# Tuning a helical minibinder against a DNA repair methyltransferase

The target is methylated-DNA--[protein]-cysteine S-methyltransferase from Pseudomonadota: MFDAIIETPIGDLGLQFHQAKLIAVQFLEQQVIPIPFARQPLEVRKITNKIEAFFSFPEDLTHLPYKFFRGTAFQKKVWQALRKIPLGETLTYGQLAEKLNTSARAIGMACRTNPLPVVIPCHRIVAATHLGGYCGHIEGEKLSIKEWLLAHERSSC

The starting design is an 81-residue minibinder: MEEEIKELVIEILRIFTRFDIRLKKKGELSPEEFEEFYKEVLKALEKVLENSSDEKFKKRVRKNLRNQYERRYKELKRLRR

Predicted starting complex, target first:
Amino acid sequence: MFDAIIETPIGDLGLQFHQAKLIAVQFLEQQVIPIPFARQPLEVRKITNKIEAFFSFPEDLTHLPYKFFRGTAFQKKVWQALRKIPLGETLTYGQLAEKLNTSARAIGMACRTNPLPVVIPCHRIVAATHLGGYCGHIEGEKLSIKEWLLAHERSSC
Amino acid sequence: MEEEIKELVIEILRIFTRFDIRLKKKGELSPEEFEEFYKEVLKALEKVLENSSDEKFKKRVRKNLRNQYERRYKELKRLRR
């Protein structure tokens, strides 16, 4: 199912590619045997290595070759806008909603369907007074991932 | 060269991260042993960093390593209970 799997401090990530473009990133709930690095196509290995390296020393990943294989026009508009939030910075749901002339609830809904978490930085959208949800969760292990990502990125500023 | 120095620094950070991942999966080290490992990595990292003139990069690296260490250290202390 996944073309590459990488181990990270916040859990394993599964990656899917189509024609050497990243089309899905997924946090895995249980161990999956990684595909050996040497067996991946060169382009897949380059993208996979860049994503893995992020977890050691963060750099912006939004320049990696990707494609939104699914999603409504509105969802894609939101996901594209997320790319503009710089490493180590955040916007509130309301701030992005204002920029896109929509509601904070609509921003949140679109963020929950982000096919490329980490790479398309929905973790950089927060509520005005608290962290907010992540990947459709408002607490638990997924929220810990959001906290980790934000702290990791800010430690490089 | 400055780029080669940065590449070496990032490789050292990757070693720390891979150990951190193994620690999460196995849980075999005490918080004290993890602190010793952190200090050894920091010592090696500082020797490499002294060759860099990019003060902003050096500050980012130190902060990044400390953040990774502190987050895992708190987790290890919690699991000891």

The site centers on the target's F57, a loop residue whose ring is surrounded by the binder's first and third helices. Helix 1 runs along the target's helical N49, A53 and S56 toward P9 and the acidic pair E7 and D12. Helix 3 reaches toward the target's C-terminal end, around W148, S155 and S156.

All structures and binding outcomes here are computed predictions, not measurements. Each step makes replacements in the working design, the best binder up to that point.

## Step 1: K24→M + F57→S + R60→K

The binder has its own F57, which rests against the target's F57. Its R60 touches that ring too and hydrogen-bonds to the target's P58 and S156 backbone, while K24 grazes the target's P9.

The combination is predicted to diminish binding sharply, yields no reliable complex and is dropped. Losing an aromatic ring and arginine's forked hydrogen-bonding tip may weaken the center of the interface, though the three effects cannot be separated.

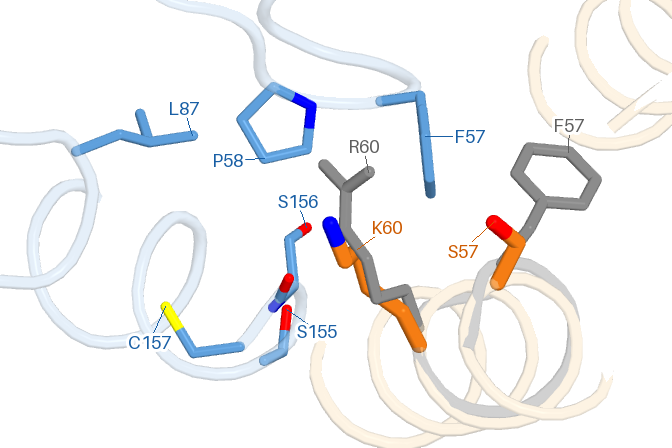
R60→K and F57→S, overlaid on the earlier pose near target F57, P58 and S156, with old side chains gray, new ones orange and target residues blue. In every panel, a dashed line is a polar contact in that particular model; a bond that most other predictions lack is treated as absent in the text.

## Step 2: D20→R

The binder's D20, on helix 1, only brushes the target's P9. Arginine here is predicted to diminish binding, so aspartate stays.

R20 finds no lasting partner. Elsewhere, the binder's K63 and N64 gain hydrogen bonds to the target's backbone, but its R71 leaves target W148. Reversing a charge in an already basic neighborhood may disturb how the helices sit.

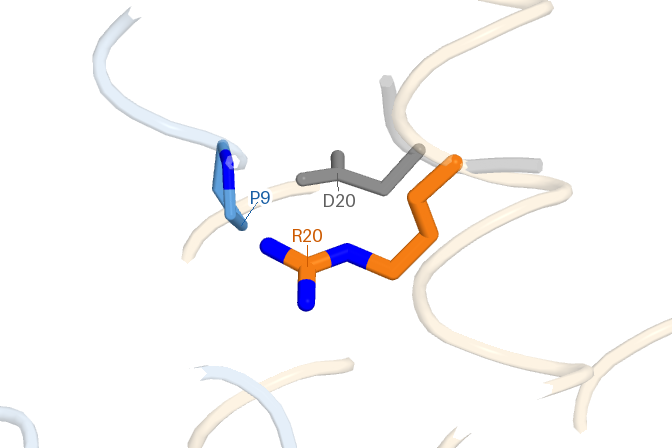
D20→R with target P9.

## Step 3: R18→P + R60→L + N64→S

The binder's R18 lightly touches target E52. On helix 3, R60 and N64 both lean on target F57, with R60 also bonding to the nearby backbone.

A large drop in binding is predicted, and the set is discarded with no trustworthy pose. Proline tends to disrupt helices, leucine cannot supply arginine's side-chain hydrogen bonds, and serine covers less of a ring. Any of these could contribute.

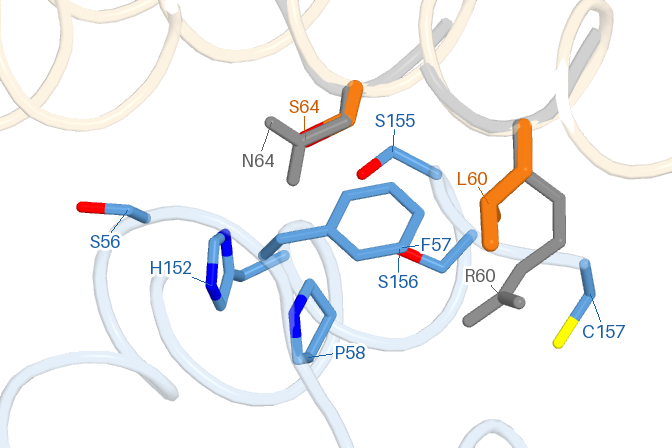
R60→L and N64→S, overlaid on the earlier pose near target F57, P58 and S156.

## Step 4: R14→K + R71→H

The binder's R14 hydrogen-bonds to target N49 and sits against A53, while its R71 lies on target W148. Predicted binding is essentially unchanged, and the working design stands.

K14 gives up the N49 bonds but packs against target E52 and A53, and the binder's L13 backbone bonds to target S56. H71 has no stable contact. Neither arginine looks indispensable, although a gain could be masking a loss.

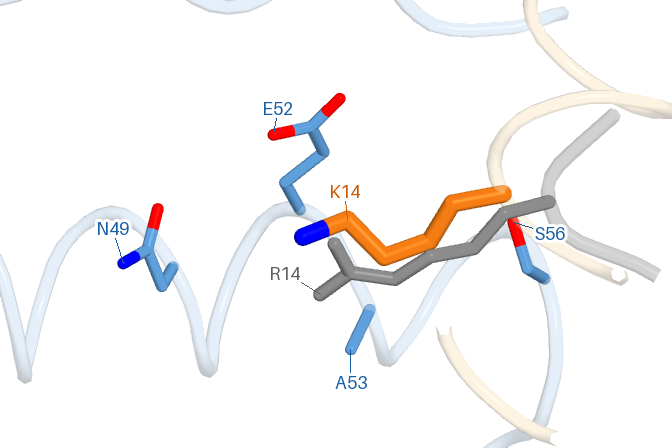
R14→K with target N49, E52, A53 and S56.

## Step 5: E50→K + N67→F

The binder's E50, on helix 2, makes no persistent contact with the target. N67, on helix 3, touches target S155. This pair is predicted to boost binding, and both replacements enter the working design.

F67 spreads across the target's A151, H152 and S155, and the binder's K63 picks up a bond to the target's C157 backbone. K50 remains out of contact. A broad ring covering more of the target helix is the likelier explanation, but the charge reversal may also matter.

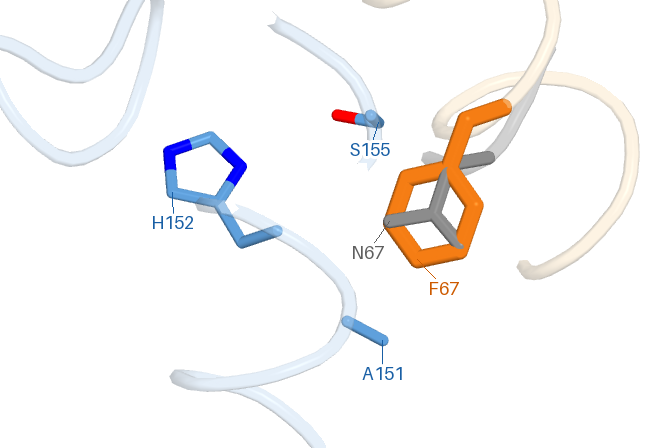
N67→F with target A151, H152 and S155.

## Step 6: L13→F + K63→S

The binder's L13 nestles against target F57, while K63 touches target S155 and bonds to the C157 backbone. Together, the replacements are predicted to diminish binding greatly, and neither is kept.

The binder shifts position. F13 meets target S56 and F57, and S63 bonds to the S155 backbone, but binder I10 loses target F57 and R14 loses A53. The larger ring may be prying helix 1 away, though the serine could share responsibility.

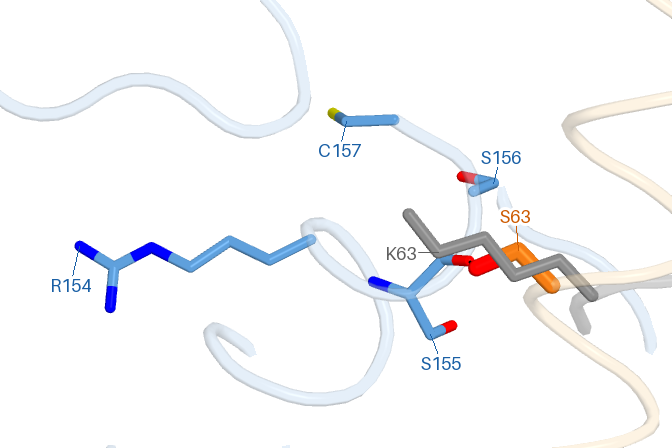
K63→S with target S155, S156 and C157.

## Step 7: I10→V + Q68→N

Both replacements remove one carbon. The binder's I10 contacts target F57, and its Q68 hydrogen-bonds to the target's S56 backbone. Binding is predicted to hold about level, so the longer residues remain.

V10 now just skims target A53 and F57, and N68 skims S56 and H152. A new salt bridge between binder R60 and target E59 may offset these looser contacts.

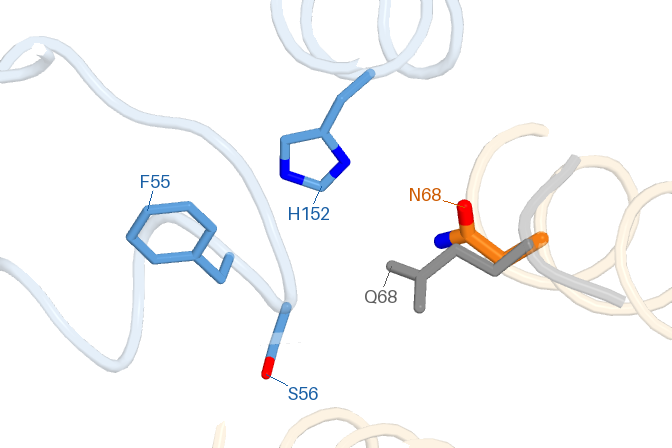
Q68→N with target F55, S56 and H152.

## Step 8: K63→F

The binder's K63 sits beside the target's tail, touching S155 and bonding to the C157 backbone. Phenylalanine is predicted to diminish binding severely and is not adopted.

F63 makes no consistent target contact. Over on helix 1, K25 gains packing against target E7, but R14 and R18 lose the salt bridges they make to target E52 in the working design. A rigid, bulky ring may suit this polar edge poorly, with effects that spread across the interface.

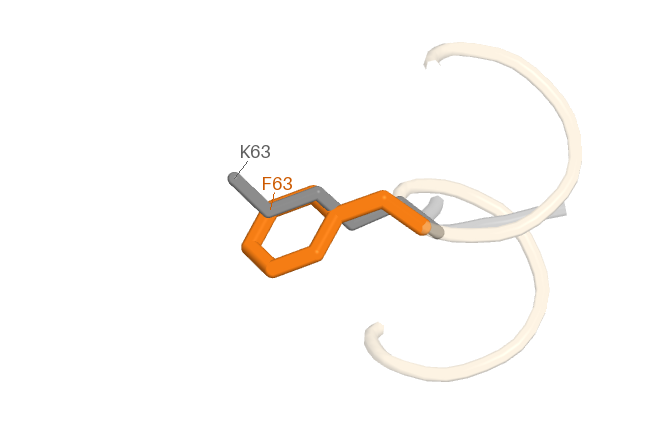
K63→F, with the old binder overlaid on the new pose and no target residue near enough to draw.

## Step 9: R14→M

In the working design, the binder's R14 forms a salt bridge with target E52 and rests on A53. Methionine is predicted to boost binding and is carried forward.

M14 lies against both E52 and A53. The binder's L13 backbone also bonds to target S56, and R60 pairs with target E59. A flexible, uncharged chain probably covers alanine's methyl group and glutamate's carbon stem without the cost of pulling a charge out of water. Lysine made similar contacts in step 4 but kept that charge.

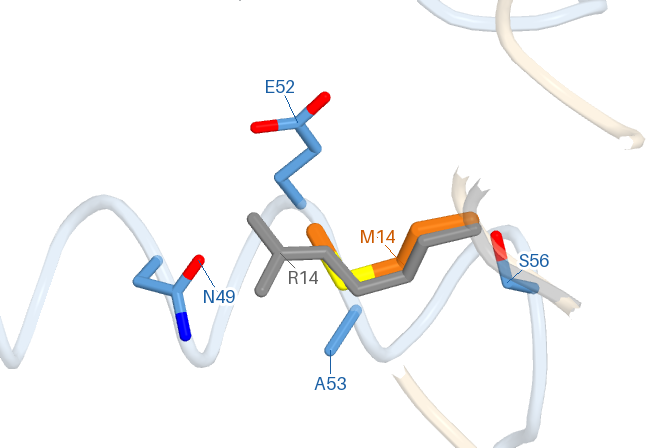
R14→M with target N49, E52, A53 and S56.

## Step 10: L13→F + M14→E + F57→Y

The binder's L13 and F57 both touch target F57, and its M14 covers target E52 and A53. Predicted binding falls steeply, no dependable pose emerges, and the trio is set aside.

Glutamate would put a negative charge beside target E52, while the other two replacements add bulk around the central ring. Repulsion and crowding are both plausible.

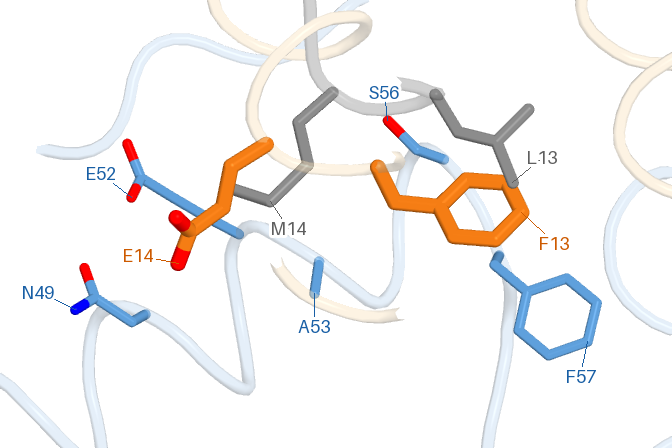
L13→F and M14→E with target E52, A53, S56 and F57.

## Step 11: R71→F

The binder's R71, far along helix 3, lies against target W148. This single replacement is predicted to diminish binding drastically, so arginine stays.

The complex can no longer be modelled with confidence. Lost contact with W148 is an incomplete explanation, since histidine lost it in step 4 with little overall effect. The position may favor a polar side chain over a purely hydrophobic ring.

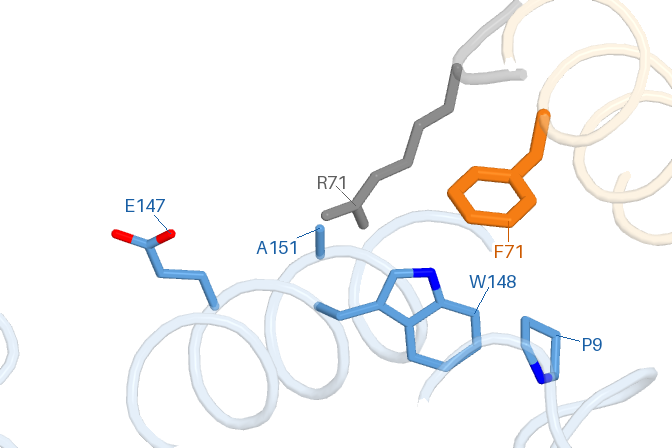
R71→F with target P9, E147, W148 and A151.

## Step 12: K59→R + R71→F

The binder's K59, on helix 3, has no regular target partner, and R71 contacts target W148. Again the prediction is for much weaker binding, without a credible pose, and the pair is rejected.

R71→F had this effect alone, so the result says little about arginine at 59 beyond its failure to compensate.

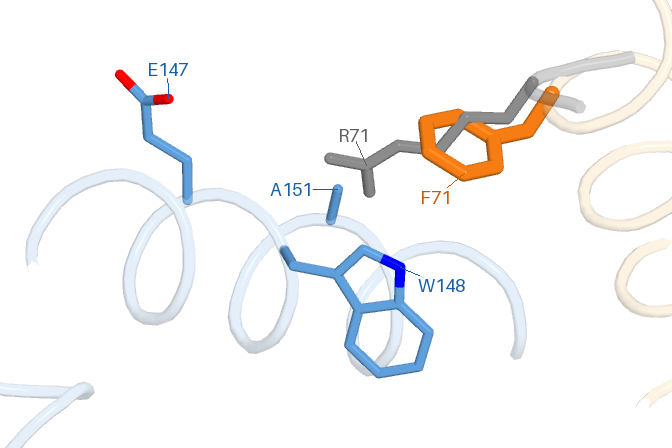
R71→F, overlaid on the earlier pose near target E147, W148 and A151.

## Step 13: K6→R + V61→I

The binder's K6, early in helix 1, makes no sustained target contact, while V61 on helix 3 touches target F57. The pair is predicted to diminish binding substantially and is not taken up.

No convincing pose results. Both replacements are chemically mild, and the contacts do not explain so large an effect.

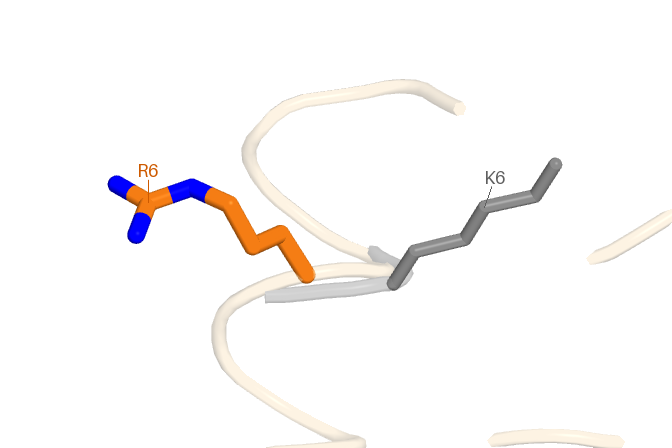
K6→R, overlaid on the earlier pose with no target residue near enough to draw.

## Step 14: I21→L + K63→R + N64→D

The binder's I21 fits against target E7, T8 and P9. K63 meets target S155 and C157, and N64 touches target F57 while hydrogen-bonding to S155.

These replacements are predicted to diminish binding heavily, leave the pose uncertain and go no further. Aspartate would place a charge against the central ring, and leucine's different branching may fit the P9 patch less well, but no replacement is isolated.

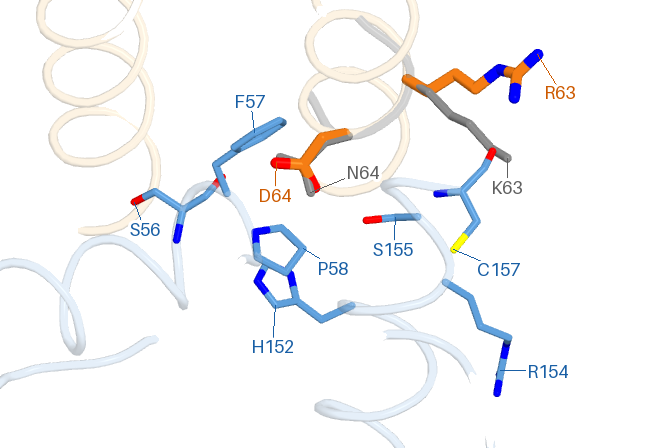
N64→D and K63→R, overlaid on the earlier pose near target F57, S155 and C157.

## Step 15: K6→R + L29→H + V61→I

Neither the binder's K6 nor its loop residue L29 holds a contact with the target, whereas V61 touches target F57. The set is predicted to boost binding, and all three join the working design.

R6 forms a salt bridge with target E59, I61 stays on target F57, and binder K24 bonds to the target's P9 backbone. Meanwhile, the binder's F57 loses target F57, R60 loses E59, and K63 stops packing on S155.

Only L29→H separates this from step 13, yet H29 has no steady target contact. It might act through the binder's loop shape, but the contacts leave the reversal unexplained.

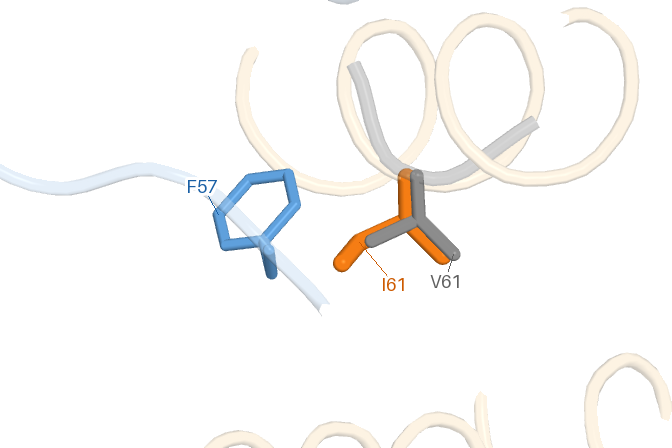
V61→I with target F57.

## Step 16: R71→F

The binder's R71 still rests on target W148 in the updated working design. Phenylalanine is once more predicted to diminish binding sharply, and it is left out.

With no reliable pose here either, the recent replacements do not appear to make this position more tolerant.

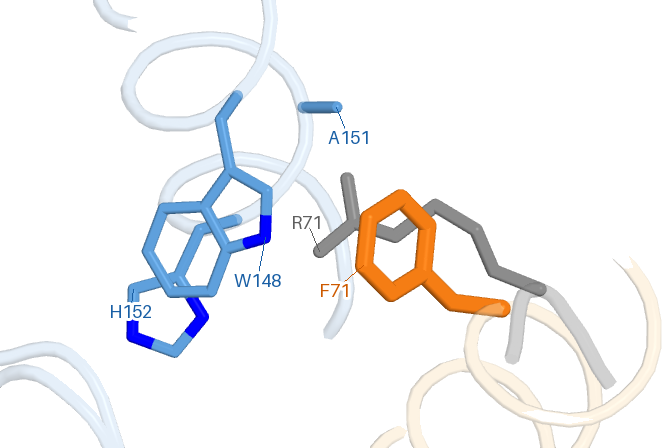
R71→F, overlaid on the earlier pose near target W148, A151 and H152.

## Step 17: K63→G + N64→A

The binder's K63 touches target C157 and bonds to its backbone, while N64 contacts target F57 and bonds to S155. Predicted binding barely moves, and the working design is retained.

G63 only grazes target S155, but A64 still meets target F57. The binder's L13, F57 and F67 gain packing on target S56, F57 and W148, respectively. Closer packing may make up for the lost hydrogen bonds, suggesting that step 8 had more to do with adding a ring than removing lysine.

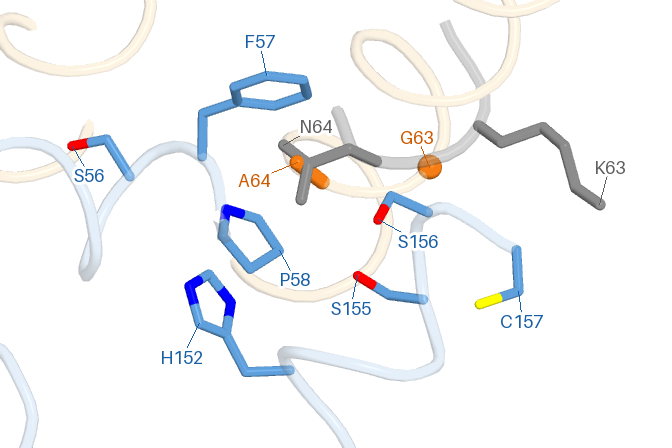
N64→A and K63→G with target F57, S155 and C157.

## Step 18: P31→A + R71→F

The binder's P31, on helix 2, has no enduring target contact, and R71 lies on target W148. The pair is predicted to diminish binding markedly and is discarded.

The pose is again unresolved. R71→F is enough to account for that, so the alanine's own effect remains unknown.

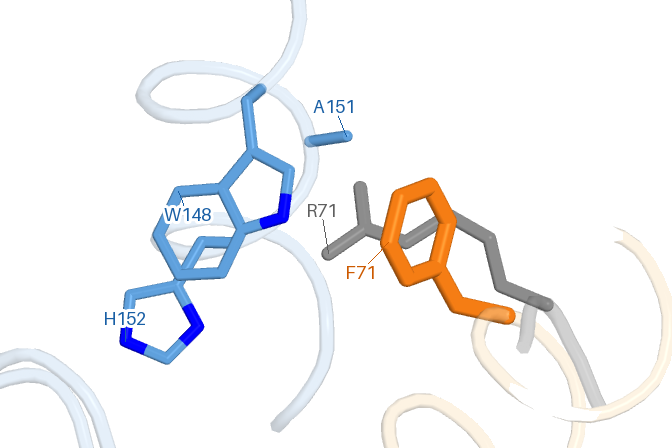
R71→F, overlaid on the earlier pose near target W148, A151 and H152.

## What this target wants from a binder

The best design overall comes from step 15 and carries K6→R + R14→M + L29→H + E50→K + V61→I + N67→F. Its interface is modelled confidently, and it is predicted to bind far better than the starting design.

Its sequence is: MEEEIRELVIEILMIFTRFDIRLKKKGEHSPEEFEEFYKEVLKALEKVLKNSSDEKFKKRIRKNLRFQYERRYKELKRLRR

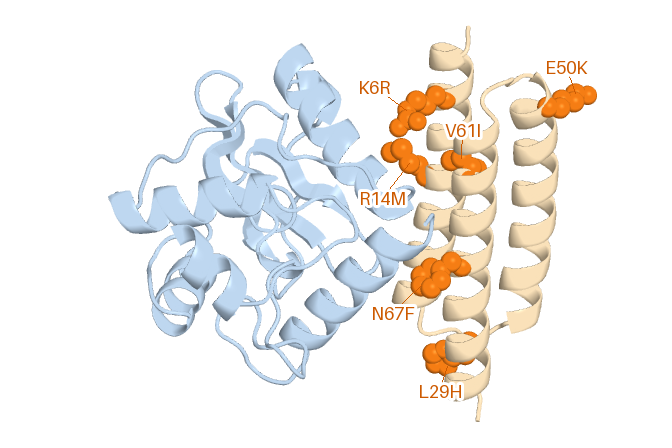
The whole final complex, with the target pale blue, the binder pale orange and side chains that differ from the start as orange spheres.

The predictions favor a snug collar around the target's F57, built from aliphatic residues at binder positions 10, 13 and 61, with R60 and N64 alongside. Beside it, they favor methionine at 14 over target E52 and A53. Phenylalanine at 67, covering target A151 and S155, also appears suitable, though it arrived together with E50→K.

Along helix 1, the favored design places I21 on the target's E7–P9 stretch and has T17 hydrogen-bonding to target S56. Basic side chains meet the acidic rim: binder R6 pairs with target E59, R18 with E52, and K25 with E7 and D12. The hydrogen bonds from binder positions 63, 64 and 68 seem more negotiable, and position 71 appears to prefer a polar residue near target W148.

The clearest things to avoid are phenylalanine at 63 or 71 and arginine at 20, each predicted to diminish binding on its own. Extra bulk at 13, acids at 14 or 64, proline at 18 and replacements of binder F57 or R60 are also suspect, though they appear only in combinations.